Biochemist: This site holds the target's only tryptophan, a broad aromatic side chain set among greasy and charged neighbours. The target is a thiamine biosynthesis protein from Rhodophyta, the red algae, and the sequence shown may be one domain of it. The binder is a nanobody.

Target: MQVLRTIDTNITIEVNGEPFLCTIRFYKWALNDLIEYLNFDKNLILIEYNNKVIDTLSLKNILLQDQDKIEIITLVGGGI
Starting nanobody: QVQLVESGGGPVEAGGSLRLSCAASGRTFSILAMAWFRQAPGKEREFLSVLIMENSRVSIADSVKGRFTMSRDPAKITVYLQMNGLKPEDTAVYYCAALTTIGIIRLTDENEYDDWGQGTQVTVSS

The two are predicted to dock like this:
């Protein structure tokens, strides 16, 4: 359990244009928690957080806020 | 358990408007969100809109944005779907659904919703 926590605050976020409801109990969700919950491989994705490309090392430090917009782009192995 | 009853469907001419209602009863204190879906004959159920009960925030599917709006009655657990500019393609059974499960919930996914109404038929003639 992480140090930064809030009690039961529901937030709505957008992931790849789709609305998600995040019901929070006793903690804030980090972006890392969302990525793991959605079962993405962090080595195989590019993440935009509110229109800013972020690196994988930042995921645990970004706390989700209401109305955040997340775009997750899968880096498929179809390189040329 | 939550019971949901849709009403307000029926025949309507193309270009017309309808307002659907969904009244919730039972364990309504547990409702986190209420959504509208529709199912046209031979097609999969389609997400239309969702309202978050805590703050009344609404998300609407792109396919109907600008024509459909969603709202709630501030005094009771009833949500509305206002449908304007109706087209024959909008002919479907319209369903209300309630979300009572906590977690990270994809609100467009019909399988996330715990309780469903029986639906109300909307038929749009050309």
């Amino acid at each position: 359990m992480q140090v930064l926590r809030t009690i039961d605050t529901n937030i709505t976020i957008e992931v790849n244009g789709e609305p998600f409801l995040c019901t929070i109990r006793f903690y804030k969700w980090a972006l890392n928690d969302l990525i793991e919950y959605l079962n993405f491989d962090k080595n195989l994705i590019l993440i935009e957080y509110n229109n800013k490309v972020i690196d994988t090392l930042s995921l645990k430090n970004i706390l989700l806020q209401d109305q955040d917009k997340i775009e997750i782009i899968t880096l498929v192995g179809g390189g040329i | 358990q939550v019971q949901l009853v849709e009403s307000g469907g029926g025949p309507v001419e193309a270009g017309g408007s309808l307002r659907l209602s969904c009244a919730a009863s039972g364990r309504t204190f547990s409702i986190l969100a209420m959504a509208w879906f529709r199912q046209a004959p031979g097609k999969e159920r389609e997400f239309l809109s969702v309202l978050i009960m805590e703050n009344s925030r609404v998300s609407i599917a792109d396919s109907v944005k600008g024509r459909f709006t969603m709202s709630r009655d501030p005094a009771k657990i009833t949500v509305y779907l206002q449908m304007n500019g109706l087209k024959p393609e909008d002919t479907a059974v319209y369903y209300c659904a309630a979300l009572t499960t906590i977690g990270i919930i994809r609100l467009t996914d019909e399988n996330e919703y715990d309780d469903w109404g029986q639906g109300t038929q909307v038929t749009v003639s050309s």

Both chains are numbered sequentially as shown, not by an antibody scheme. What surrounds that tryptophan?

Structural biologist: Target Trp29 lies beside Phe20, Cys22, Leu34 and Tyr37, and in the starting model the binder's Ile104, in CDR3, rests against all five. Structures and outcomes alike are computational estimates; nothing here has been measured at the bench. Each variant is compared with the incumbent, and replaces it only on a predicted gain.

Biochemist: Start with p.Leu32Lys/p.Thr101Ser, one substitution in CDR1 and one in CDR3. How does the pair fare?

Structural biologist: A predicted gain, so this variant becomes the incumbent. The contacts don't explain it. Binder Leu32 only grazes target Asn10, Leu21 and Thr23, and Lys32 only grazes Asn10 and Leu21. Position 101 has no steady target contact before or after. The two substitutions arrive together, so neither can claim the credit.

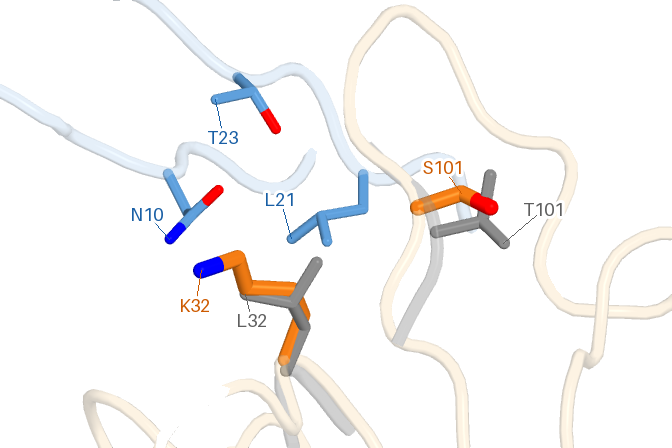
Close-up of p.Leu32Lys/p.Thr101Ser near target Asn10, Leu21 and Thr23, with the old side chains gray, the new ones orange and the target's residues blue. Here and below, any dashes link polar atoms that lie close in one sampled model; only those that persist from model to model count as bonds in the text.

Biochemist: Next, p.Leu107Gly/p.Thr108Phe, neighbours in CDR3?

Structural biologist: A large predicted loss. In the incumbent, Leu107 pairs backbone to backbone with target Pro19 and covers Pro19, Phe20 and Leu21, while Thr108 hydrogen-bonds to Glu18 and touches Pro19. The variant has no placement the model trusts. Glycine has no side chain to cover that greasy patch, which may contribute, but the phenylalanine changes too.

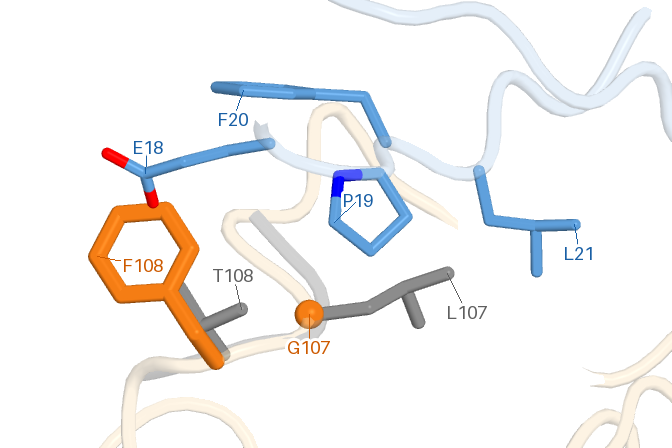
Close-up of p.Leu107Gly/p.Thr108Phe, laid onto the earlier design's pose, near target Glu18, Pro19, Phe20 and Leu21.

Biochemist: Then p.Gly103Phe, also in CDR3?

Structural biologist: Here the predicted loss is large, and it belongs to one substitution. Gly103 makes backbone hydrogen bonds to target Thr23. With phenylalanine there, no reliable pose emerges; the likely problem is bulk where the incumbent has no side chain at all.

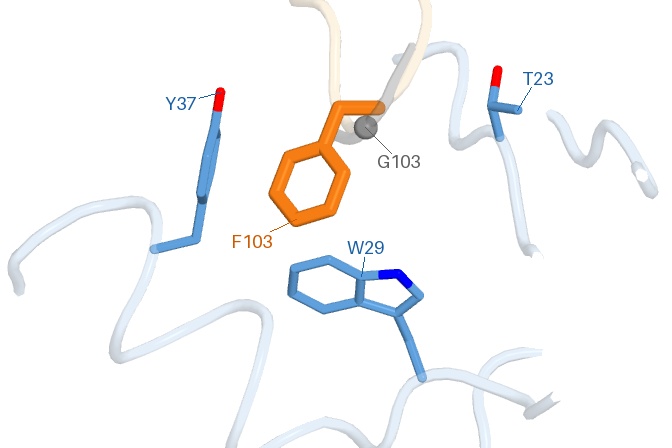
Close-up of p.Gly103Phe near target Thr23, Trp29 and Tyr37.

Biochemist: Over to CDR2, with p.Arg57Pro?

Structural biologist: That brings a predicted loss. Arg57 forms a salt bridge with target Asp66 and lies against Gln67; Pro57 keeps no steady contact with the target. Proline is uncharged, so it can't answer the aspartate, which probably accounts for much of the drop.

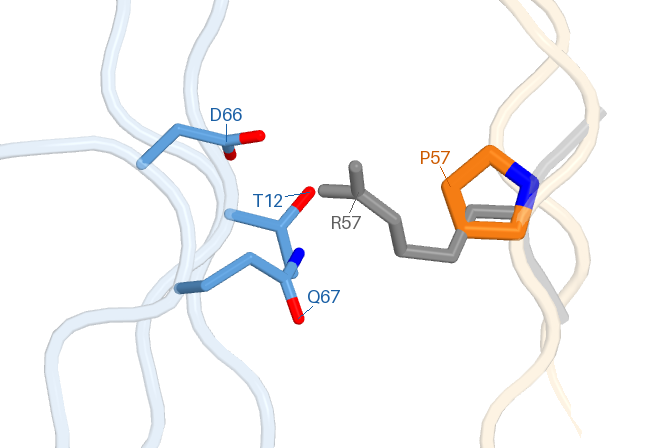
Close-up of p.Arg57Pro near target Thr12, Asp66 and Gln67.

Biochemist: What about p.Ile104Tyr/p.Leu107Met, which alters the residue beside Trp29?

Structural biologist: The pair shows a predicted loss. Ile104 touches target Cys22, Trp29, Asp33, Leu34 and Tyr37, and its backbone hydrogen-bonds to Tyr37. Tyr104 gains Ile24 but gives up Trp29 and that hydrogen bond. Met107 keeps every contact Leu107 had. The changed contacts therefore point towards position 104, perhaps because tyrosine is larger and more polar, though the pair doesn't prove it.

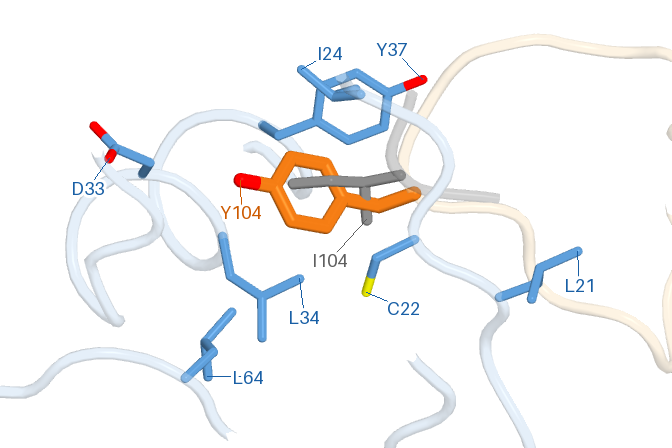
Close-up of p.Ile104Tyr near target Leu21, Cys22, Ile24, Asp33, Leu34, Tyr37 and Leu64.

Biochemist: And tyrosine at 104 with a different partner, p.Ile104Tyr/p.Arg106Tyr?

Structural biologist: A large predicted loss, with no trustworthy pose. The incumbent's Arg106 forms a salt bridge with target Glu18 and rests on Phe20. Tyrosine carries no positive charge to replace that bridge, a plausible part of the trouble, but the two substitutions can't be separated here.

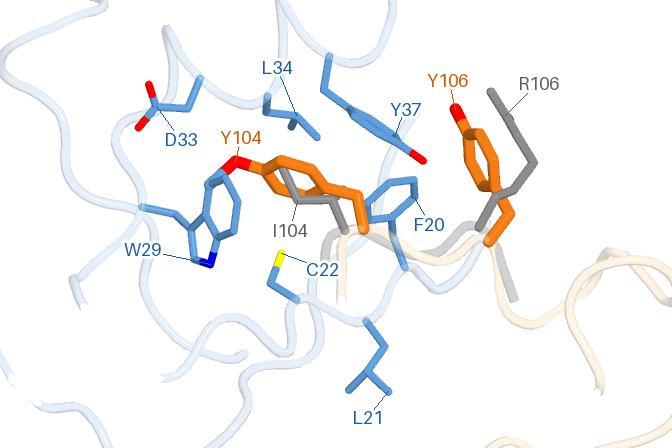
Close-up of p.Ile104Tyr/p.Arg106Tyr near target Phe20, Leu21, Cys22, Trp29, Asp33, Leu34 and Tyr37.

Biochemist: Back at position 57, how does p.Arg57Asn do?

Structural biologist: It takes a predicted loss. Asn57 is polar, yet it only brushes target Asp66 and Gln67, and the salt bridge is gone. Polarity alone seems a poor substitute for arginine's length and positive charge.

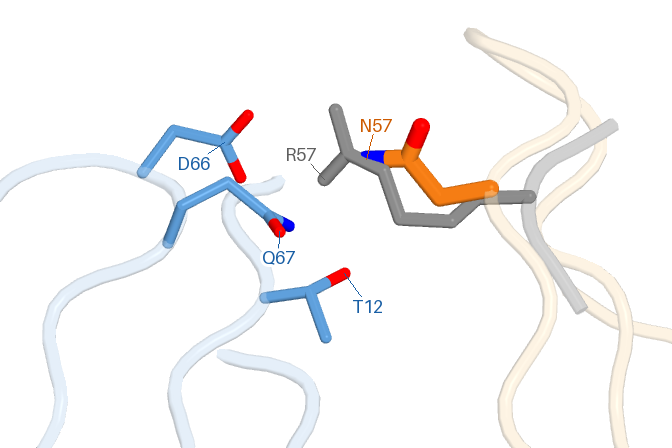
Close-up of p.Arg57Asn near target Thr12, Asp66 and Gln67.

Biochemist: Try the same exchange in CDR3, p.Arg106Asn?

Structural biologist: Again a predicted loss. Asn106 still hydrogen-bonds to target Glu18 and still touches Phe20, so the contacts are largely preserved. What disappears is the salt bridge, and the missing charge is the likeliest reason.

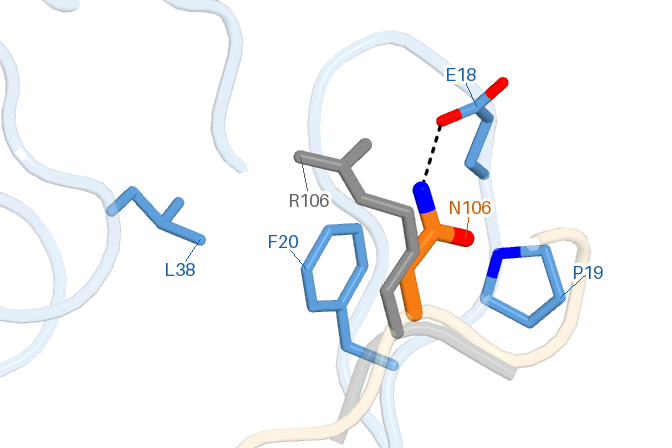
Close-up of p.Arg106Asn near target Glu18, Pro19, Phe20 and Leu38.

Biochemist: Now p.Glu54Ile/p.Thr108Tyr, spanning CDR2 and CDR3?

Structural biologist: A predicted loss for the pair. Glu54 hydrogen-bonds to target Asn10, including its backbone; Ile54 has no steady contact, as expected of a side chain that can't hydrogen-bond. Tyr108 touches Glu18 and Pro19 but loses Thr108's hydrogen bond to Glu18. Elsewhere, binder Ser59 lets go of Pro19. The shares of the two substitutions remain unknown.

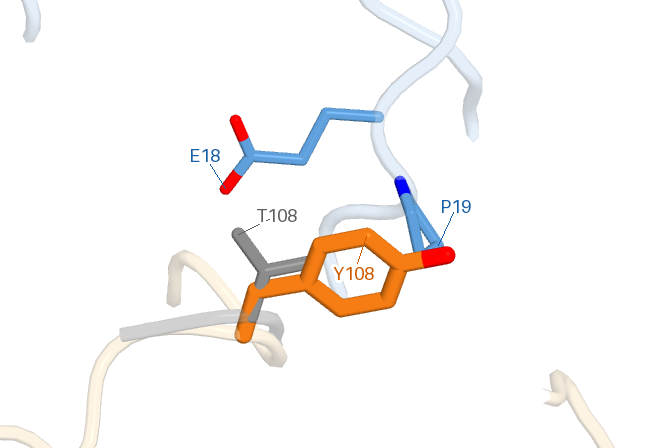
Close-up of p.Thr108Tyr near target Glu18 and Pro19.

Biochemist: Consider p.Ser59Gly/p.Gly103Ala, two very small changes?

Structural biologist: Small in size, but a large predicted loss. Ser59, in CDR2, sits against target Pro19, and Gly103 holds Thr23 through its backbone. The variant yields no dependable pose. Even a methyl group at 103 may be too much, though the lost serine side chain could matter as well.

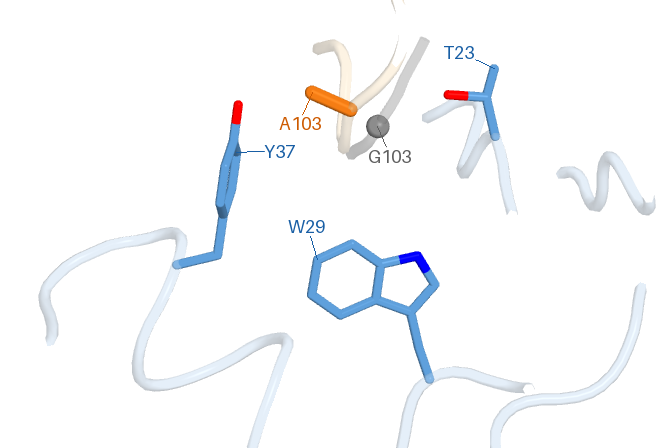
Close-up of p.Gly103Ala near target Thr23, Trp29 and Tyr37.

Biochemist: And p.Val50Leu/p.Leu107Trp, which enlarges two greasy side chains?

Structural biologist: Another large predicted loss, without a credible pose. Val50, in CDR2, merely skims target Pro19, whereas Leu107 covers Pro19, Phe20 and Leu21. Tryptophan is greasy enough for that patch but much bulkier, so size is a reasonable suspect; the pairing leaves it unproven.

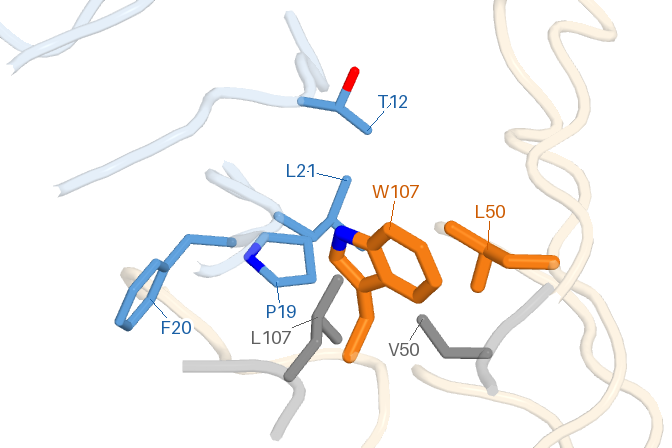
Close-up of p.Val50Leu/p.Leu107Trp near target Thr12, Pro19, Phe20 and Leu21.

Biochemist: Position 106 again, now greasy: p.Arg106Ile?

Structural biologist: A large predicted loss. Isoleucine might suit target Phe20, but it has nothing to offer the negative charge of Glu18, and the model finds no convincing pose. The drop is steeper than with asparagine, which can still hydrogen-bond.

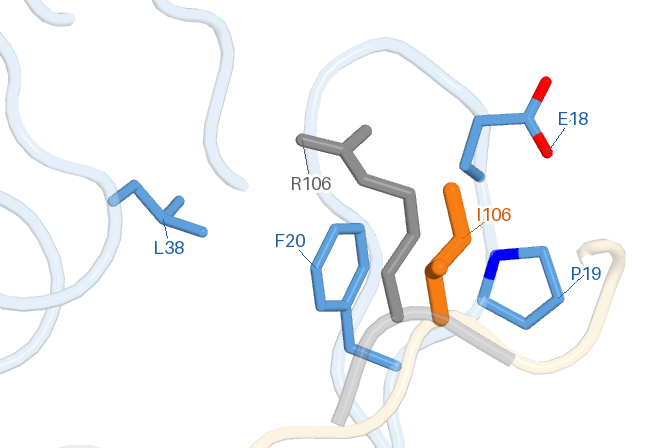
Close-up of p.Arg106Ile near target Glu18, Pro19, Phe20 and Leu38.

Biochemist: Does a small polar residue suit position 103, as in p.Gly103Ser?

Structural biologist: No; the predicted loss is large, and this time the substitution stands alone. The backbone bonds to target Thr23 can't be confirmed, because no confident placement remains. Serine is small, so the inference is that this spot tolerates very little beyond glycine.

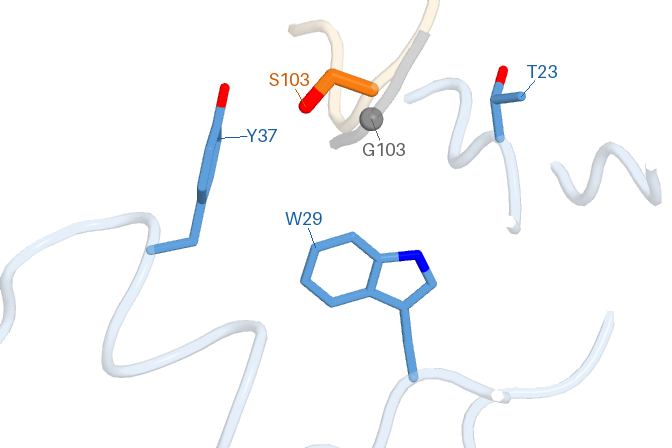
Close-up of p.Gly103Ser near target Thr23, Trp29 and Tyr37.

Biochemist: Two tyrosines next, p.Arg57Tyr/p.Ile104Tyr?

Structural biologist: A predicted loss. Tyr57 rests on target Thr12 and Gln67 but drops the salt bridge with Asp66. Tyr104 keeps Trp29 and the backbone hydrogen bond to Tyr37 this time, picks up Ile24 and loses Asp33. The missing charge at 57 is one likely cause, with position 104's share unresolved.

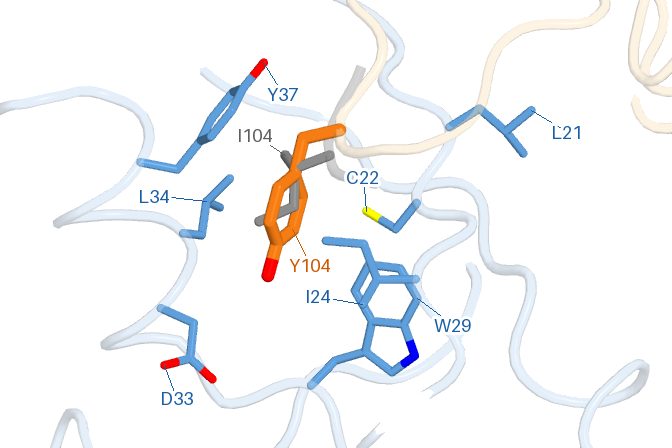
Close-up of p.Ile104Tyr near target Leu21, Cys22, Ile24, Trp29, Asp33, Leu34 and Tyr37.

Biochemist: Then p.Arg106Tyr by itself?

Structural biologist: By itself it still brings a large predicted loss, and no reliable pose. An aromatic ring could in principle sit on target Phe20, but it leaves Glu18 without a positively charged partner, the probable weakness.

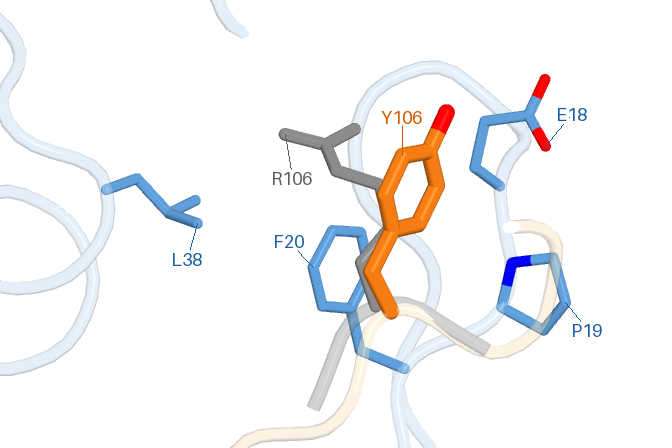
Close-up of p.Arg106Tyr near target Glu18, Pro19, Phe20 and Leu38.

Biochemist: Beside the glycine in CDR3, what does p.Ile102Glu do?

Structural biologist: A large predicted gain, and the variant becomes the incumbent. Ile102 touches target Thr23 and Arg25; Glu102 only skims Thr23. Meanwhile binder Lys32 now settles against Thr23, and Glu54 loses its hydrogen bond to the backbone of Asn10. Those contacts don't account for so large a gain. A negative charge near Arg25 may be favorable, but the model shows no salt bridge between them.

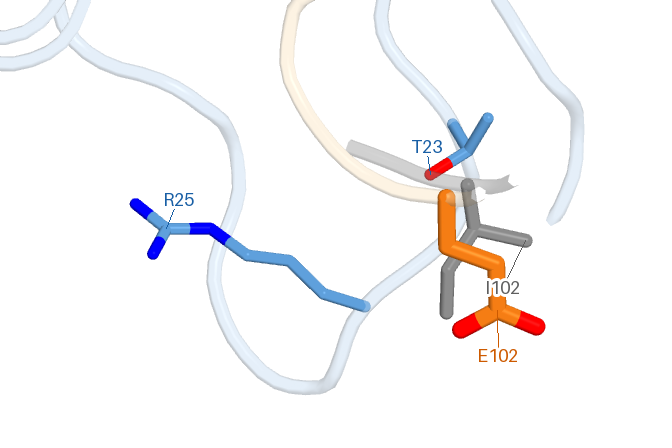
Close-up of p.Ile102Glu near target Thr23 and Arg25.

Biochemist: Against that new incumbent, p.Ser59Trp/p.Leu107His?

Structural biologist: A large predicted loss, with the pose no longer dependable. Ser59 and Leu107 both touch target Pro19, and Leu107 also covers Phe20 and Leu21. Histidine is more polar than leucine and so probably suits the greasy patch less well, but the bulky Trp59 may be equally to blame.

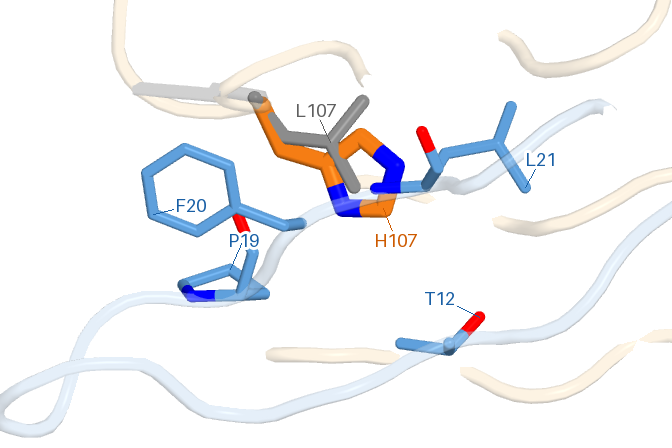
Close-up of p.Leu107His near target Thr12, Pro19, Phe20 and Leu21.

Biochemist: And p.Arg57Val/p.Gly103Arg?

Structural biologist: The predicted loss is large once more, and no pose can be trusted. In this incumbent Arg57 also hydrogen-bonds to target Gln67, besides bridging to Asp66. Valine can do neither, while Arg103 puts a long side chain where glycine had none. Either could hurt, and the pair doesn't say which hurts more.

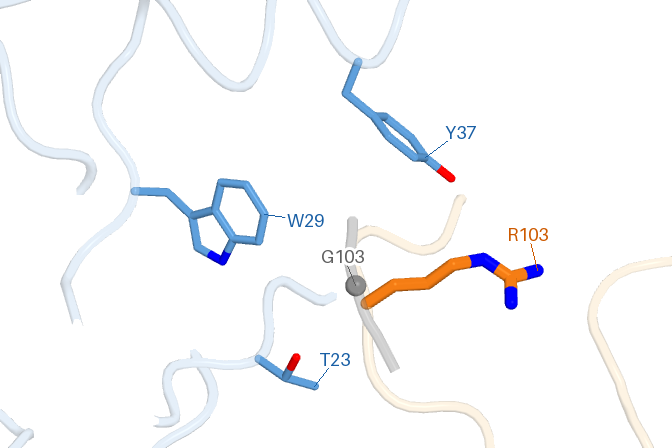
Close-up of p.Gly103Arg near target Thr23, Trp29 and Tyr37.

Biochemist: Last, p.Arg106Tyr/p.Glu112Leu, both in CDR3?

Structural biologist: A large predicted loss, although this one has a readable pose. Tyr106 touches target Glu18 and Phe20 without the salt bridge. Leu112 makes no steady contact, where Glu112 hydrogen-bonds to Tyr37. Ile104 also loses Asp33, and Thr108 its hydrogen bond to Glu18. Lost polar and charged partners fit the result, with the blame shared.

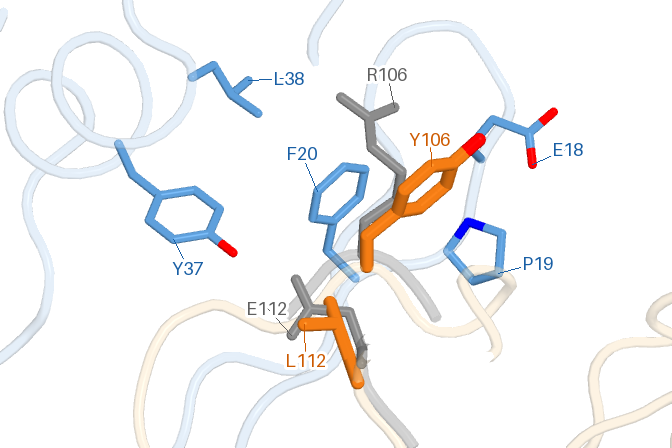
Close-up of p.Arg106Tyr/p.Glu112Leu near target Glu18, Pro19, Phe20, Tyr37 and Leu38.

Biochemist: So which design finishes as the overall best?

Structural biologist: The one carrying p.Leu32Lys/p.Thr101Ser/p.Ile102Glu, a large predicted gain over the starting nanobody.

Final nanobody: QVQLVESGGGPVEAGGSLRLSCAASGRTFSIKAMAWFRQAPGKEREFLSVLIMENSRVSIADSVKGRFTMSRDPAKITVYLQMNGLKPEDTAVYYCAALTSEGIIRLTDENEYDDWGQGTQVTVSS

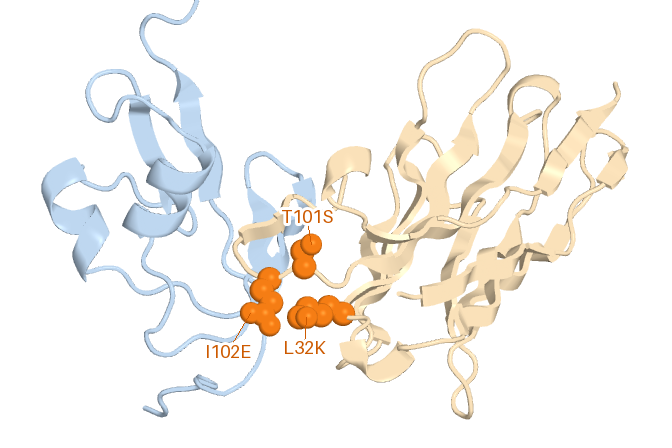
The whole final complex, with the target pale blue, the binder pale orange and the side chains that differ from the start shown as orange spheres.

Biochemist: What, then, does this target want from a binder?

Structural biologist: The predictions favor a CDR3 that lines up its backbone with target Leu21, Thr23 and Pro19 while its side chains match what lies beneath. Position 103 should stay glycine: phenylalanine and serine each fail alone, and alanine and arginine fail in pairs. Position 106 wants arginine, for Glu18's charge and Phe20's surface; asparagine costs less than isoleucine or tyrosine, but still costs.

In CDR2, position 57 also wants arginine, facing Asp66 and Gln67. Proline and asparagine each lose alone, and tyrosine and valine lose in company.

Biochemist: And the greasy positions?

Structural biologist: Isoleucine at 104 suits the pocket around Trp29, and leucine at 107 suits Pro19, Phe20 and Leu21. Keeping both is the cautious choice, since their replacements were only ever tried in pairs. The same doubt covers the polar contacts of Glu54, Thr108 and Glu112, and small Ser59 against Pro19.

At 102, glutamate is strongly favored over isoleucine, for reasons the contacts leave open. Above all, avoid adding a side chain at 103 or removing the positive charges that face Glu18 and Asp66.